# Recognizing a strand edge on a phage ABA sandwich domain

The binder covers a surface of the phage ABA sandwich domain-containing protein made of an exposed β-strand edge, a helix on one side of it and a loop on the other. It is a 70-residue minibinder. All structures here are models, so every effect on binding is a prediction and not a measurement.

Target sequence: MSESAIEILEEQLKALLGDSVPDQAVYNINAAMELAGMLEAEGFTFQLKDMCPKSMTETNWRATFLKEDAAFSAENPQSSVAVCMAAVEALRNGS

Starting binder sequence: QEALRIILEMKEIFAERREKFTVEIEFKGGKNRIYVKVGKRVWRATFPAGEFDEVMIRMLLDILEEYLKQ

The binder's first strand pairs with target F46, L48 and D50. Its first helix lies against target W61 and the loop from C52 to T59, while the region around the start of its second helix meets target I29, N30 and M33. Edits always refer to the binder. Each mutant is built on and compared with the reference, the best design so far.

## 1. A15L

A15L comes out far ahead in the prediction. The alanine, in the first helix, touches only target M56, whereas leucine also reaches K54 and S55. A larger nonpolar side chain probably covers this loop better, though contacts shift elsewhere too. The mutant becomes the reference.

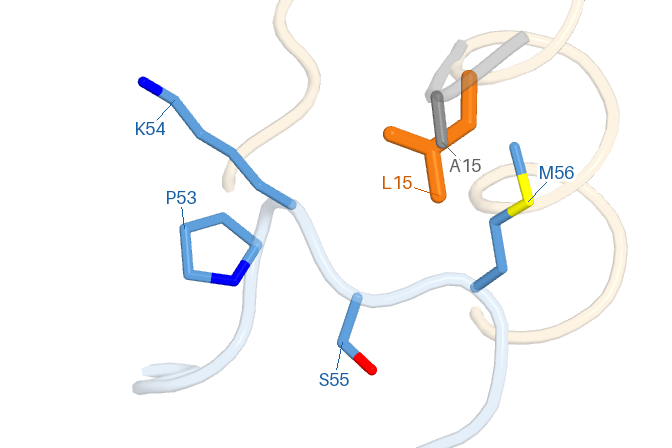
A15L beside target K54, S55 and M56, with the old side chain gray, the new one orange and target residues blue. In every panel, a dashed line is a polar contact in that particular model; only those that persist from model to model count as bonds in the text.

## 2. M10L+K11R

M10L+K11R scores above the reference and replaces it. Binder K11 forms a salt bridge with target D50 and hydrogen bonds to the backbone of C52 and E58. Arginine, with more hydrogen-bond donors, keeps these and adds the S55 backbone. Position 10 makes no steady contact, so arginine is the likelier cause, but neither edit is tested alone.

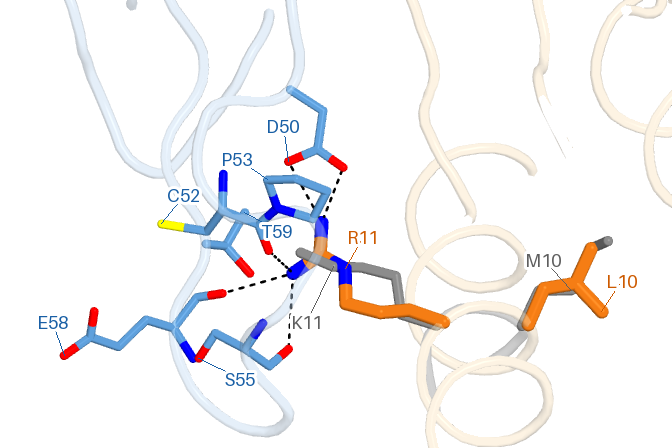
K11R and M10L, with target D50, C52, S55 and E58.

## 3. E12K+F27I+E51T

E12K+F27I+E51T scores level with the reference, which stays. On the pairing strand, isoleucine 27 gives up the ring's contacts with target M33 and G37, keeps A36 and F46, and gains E40. Binder position 12 still rests on target M56, and position 51 only grazes N30.

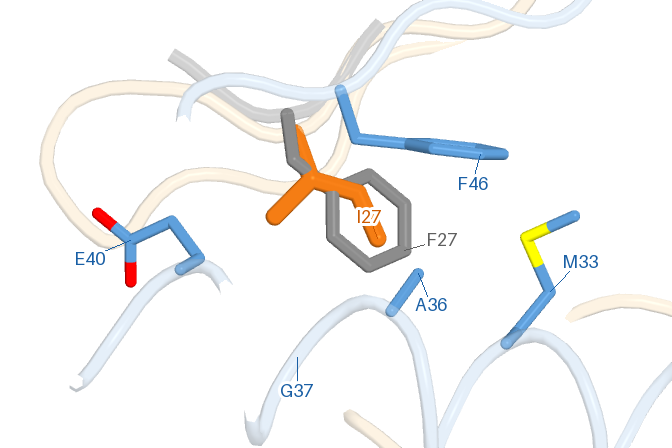
F27I among target M33, A36, G37, E40 and F46.

## 4. T22S+F27I

T22S+F27I leaves the prediction essentially unchanged and is not kept. Serine loses the threonine's faint contact with target P53. Isoleucine repacks as before, and binder G29 again gains a backbone hydrogen bond to target E40. This site does not appear to need an aromatic ring.

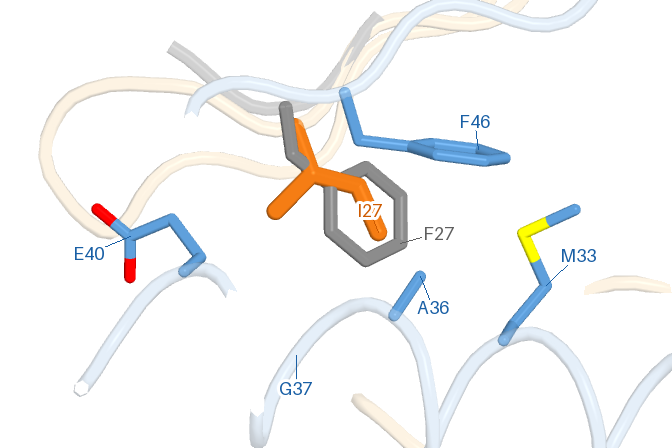
F27I beside target A36, E40 and F46.

## 5. E24D+E54Q

E24D+E54Q falls far behind in the prediction. Binder E24, on the pairing strand, hydrogen-bonds to target Q47, which the shorter aspartate fails to reach. In the second helix, glutamine loses the bond from E54 to target N30. Either loss could contribute.

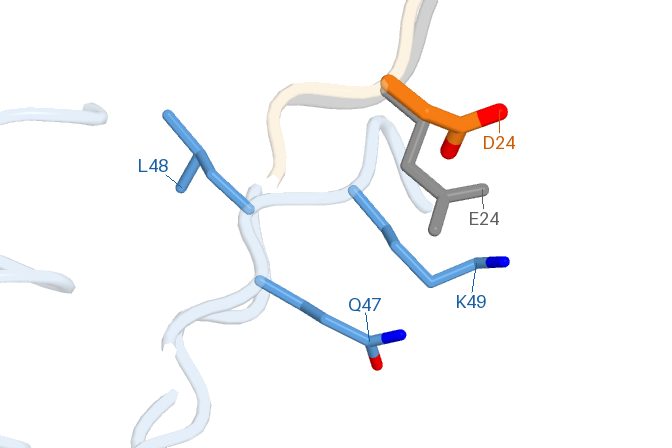
E24D near target Q47, L48 and K49.

## 6. L15E

L15E scores far below the reference. Glutamate keeps contact with target M56 but loses K54, despite their opposite charges. A carboxylate is costly to shield from water, which supports the inference that this spot favors nonpolar bulk.

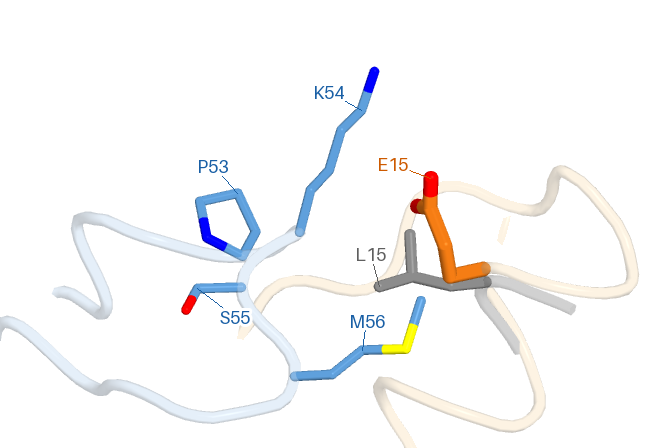
L15E beside target K54, S55 and M56.

## 7. R11M+E54D

R11M+E54D comes out far behind, and the model cannot place it reliably on the target. Methionine can form neither the arginine's salt bridge to target D50 nor its bonds to the loop backbone. That is a plausible cause, although shortening binder E54, a partner of target N30, may add to it.

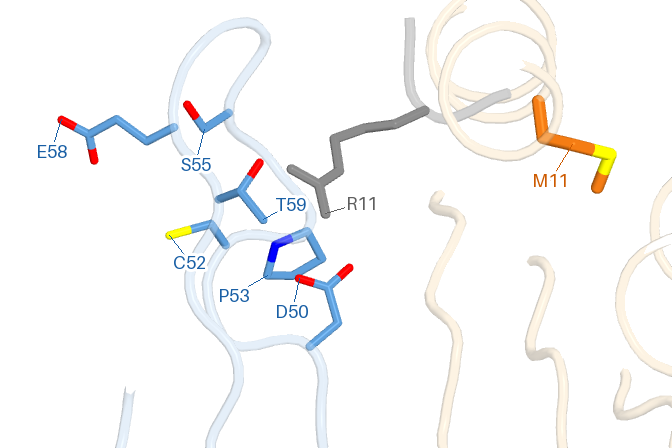
R11M laid onto the reference pose, with target D50, C52, S55 and E58.

## 8. E12K+K20E+F27I

E12K+K20E+F27I comes out ahead in the prediction and becomes the reference. Binder K12 rests on target M56, and I27 on A36, E40 and F46, as in mutant 3. That mutant scores level with E51T in place of K20E, yet loop position 20 has no steady target contact in either form. The contacts do not explain the gain.

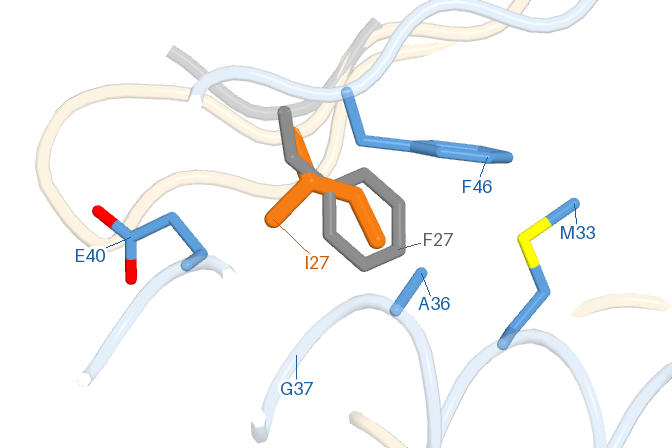
F27I with target A36, G37, E40 and F46.

## 9. I25V

I25V scores about the same as the reference and is not adopted. Valine keeps the packing on target M33 and L48 and the backbone pairing with L48. Both side chains are β-branched and suit a strand, so the extra carbon seems dispensable.

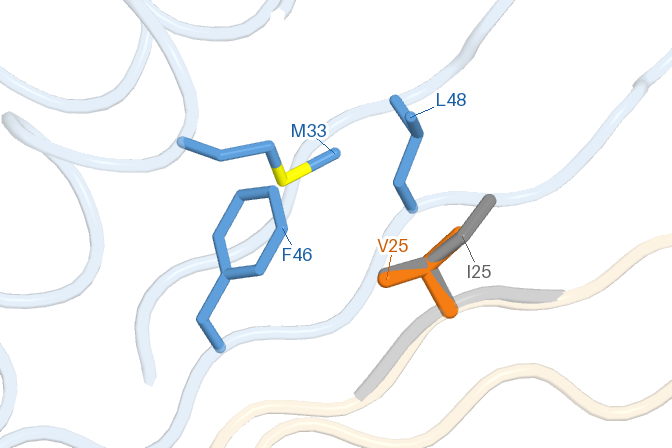
I25V beside target M33, F46 and L48.

## 10. I25V+G29D

With I25V+G29D the prediction holds steady, as does the reference. Valine again preserves the packing. Binder loop position 29 bonds to target E40 through its backbone, which aspartate can do as well as glycine.

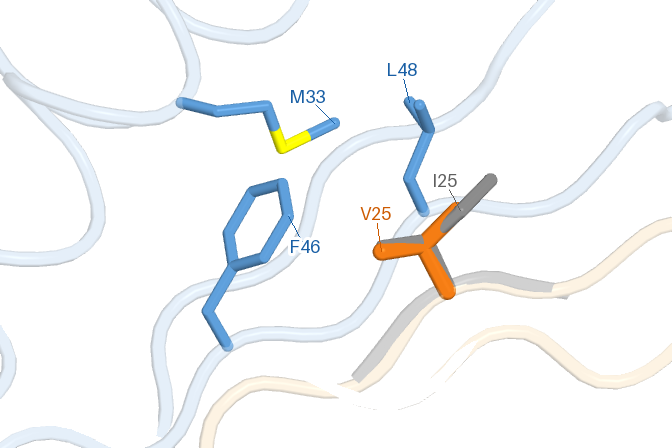
I25V against target M33 and L48.

## 11. G50D+E51R

G50D+E51R comes out even and is left aside. Binder loop position 50 keeps its backbone bond to target N30, which position 51 still only brushes. Binder E54 loses its bond to N30 while A49 regains target M33 and E34, changes that may offset each other.

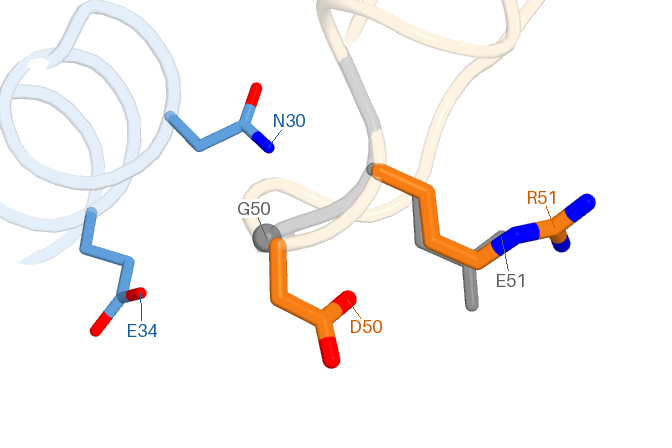
G50D and E51R near target N30 and E34.

## 12. I25V+I27V+G29T

I25V+I27V+G29T scores far below the reference. Valine 27 loses target A36, while positions 25 and 29 keep their contacts. Since I25V alone is neutral, the cause may be an underfilled site at 27, a branched threonine straining the loop, or the edits acting together.

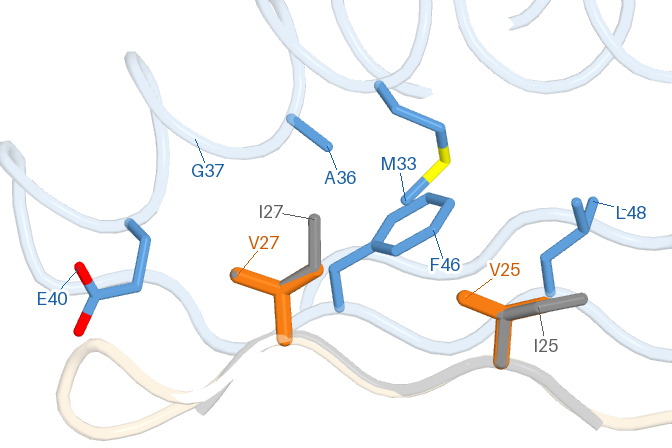
I27V and I25V with target M33, A36, E40, F46 and L48.

## 13. V23Q

V23Q drops far behind in the prediction, with no dependable binding pose. The valine pairs its backbone with target D50 and packs on W61. A longer, polar side chain probably fits poorly against the tryptophan and may unsettle the strand pairing.

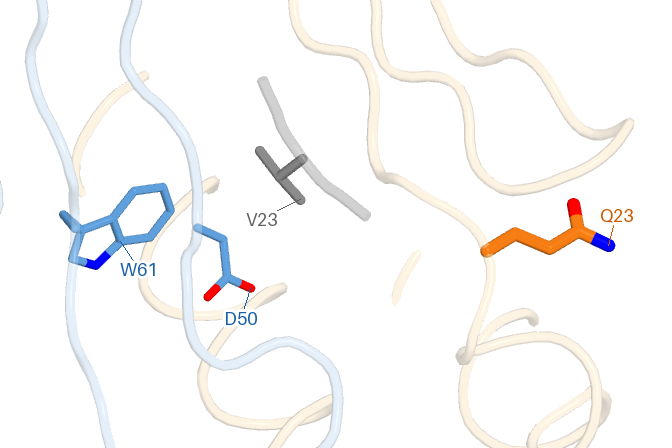
V23Q laid onto the reference pose, with target D50 and W61.

## 14. L4V+G30T

L4V+G30T scores below the reference. In the first helix, position 4 leaves target W61 and only skims S79. Threonine 30 loses the glycine's backbone bond to target E40, perhaps because it restricts the loop's shape. Binder E54 also lets go of target N30.

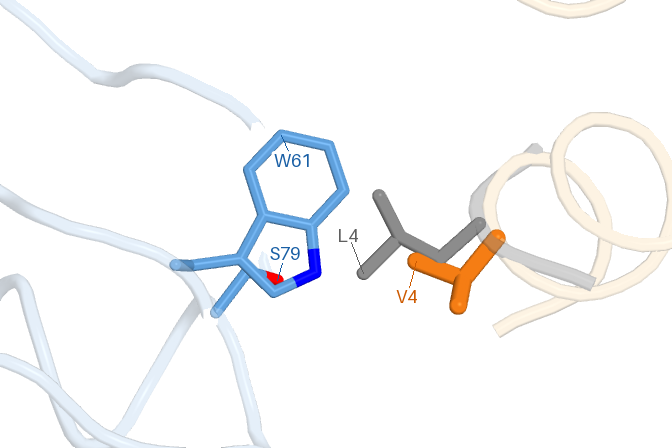
L4V near target W61 and S79.

## 15. L8F

L8F makes no appreciable difference to the prediction and is not kept. The leucine, in the first helix, rests on target T59, whereas the ring lies on M56 and T57. One patch of the loop is apparently traded for another of similar value.

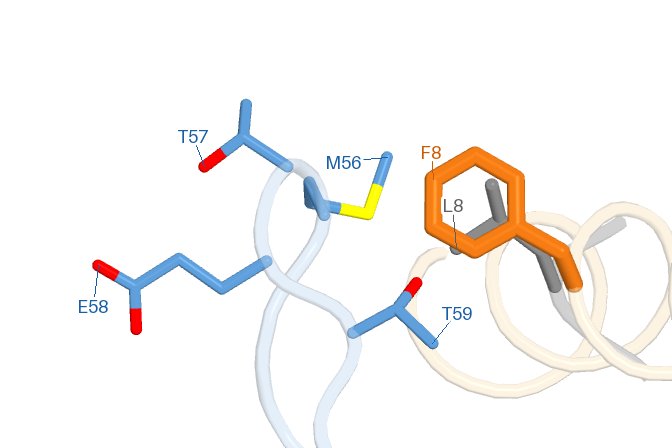
L8F along target M56, T57, E58 and T59.

## 16. K12M

K12M scores on a par with the reference, which stands. Methionine touches target M56, as lysine and glutamate do. The contact likely relies on the carbon chain all three share.

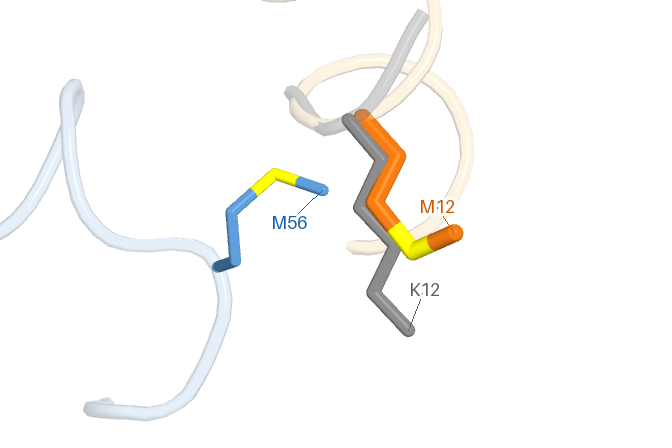
K12M beside target M56.

## 17. L4V

L4V alone comes out level and is not carried forward. Here valine stays on target W61, although binder V23 loses contact with that ring. The setback in mutant 14 therefore seems to come from G30T or from the combination.

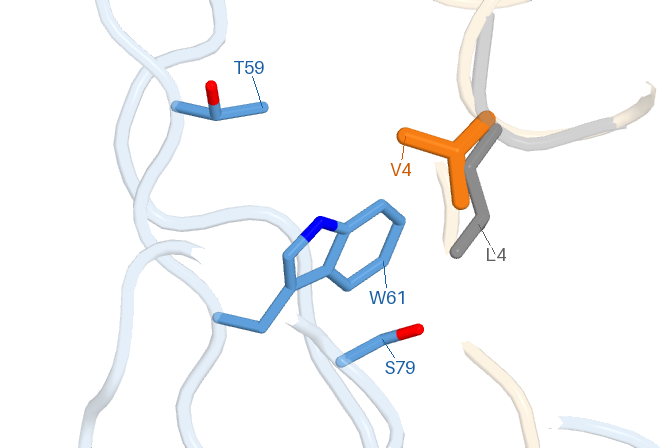
L4V with target T59, W61 and S79.

## 18. E24Q+G29Y+F47M

E24Q+G29Y+F47M lands far behind in the prediction. Glutamine gains a hydrogen bond to target Q47, which E24 hardly touches in this reference, and tyrosine keeps the backbone bond to E40. Methionine, in the binder's third strand, loses the packing of F47 on target M33. That loss is a plausible cause, but it is not isolated, and other contacts also slip.

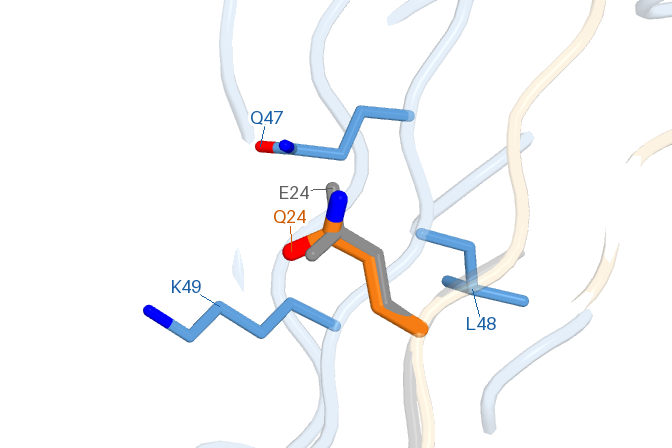
E24Q beside target Q47, L48 and K49.

## 19. L4K+K28F

L4K+K28F scores below the reference. Lysine 4 leaves target W61 for T59, and the backbone bond from binder G29 to target E40 disappears. Phenylalanine 28 rests on target T45 like the lysine it replaces. Losing nonpolar cover on the tryptophan may be the cost, though the edits are not separated.

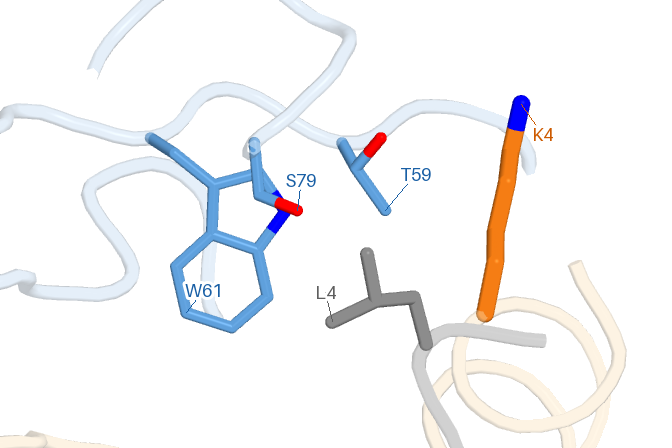
L4K near target T59, W61 and S79.

## What the target favors

The best design is mutant 8, which carries M10L, K11R, E12K, A15L, K20E and F27I and scores far above the start.

Final binder sequence: QEALRIILELRKIFLERREEFTVEIEIKGGKNRIYVKVGKRVWRATFPAGEFDEVMIRMLLDILEEYLKQ

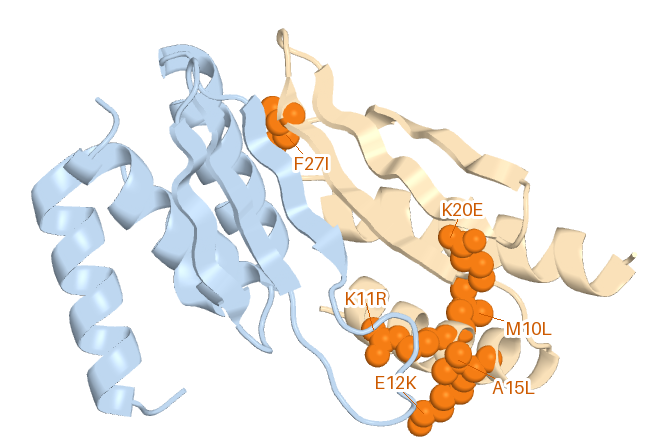
The final complex, with the target pale blue, the binder pale orange and side chains that differ from the start as orange spheres.

The predictions favor a binder strand paired with target F46, L48 and D50, with nonpolar side chains along it. These are valine at 23 against target W61, isoleucine or valine at 25 on M33 and L48, and isoleucine or phenylalanine at 27 reaching A36.

In the binder's first helix, they favor leucine at 15 on the target loop, arginine at 11 bonding to D50 and the loop backbone, and leucine or valine at 4 on W61. Positions 8 and 12 are more permissive. Elsewhere, the best design keeps binder G30 bonded to target E40, F47 and F52 on M33, and E54 near N30.

The clearest edits to avoid are glutamate at binder position 15 and glutamine at 23. Evidence from combined edits also cautions against removing the charge at 11, placing lysine at 4, shortening 24 or 27, and replacing G30, F47 or E54.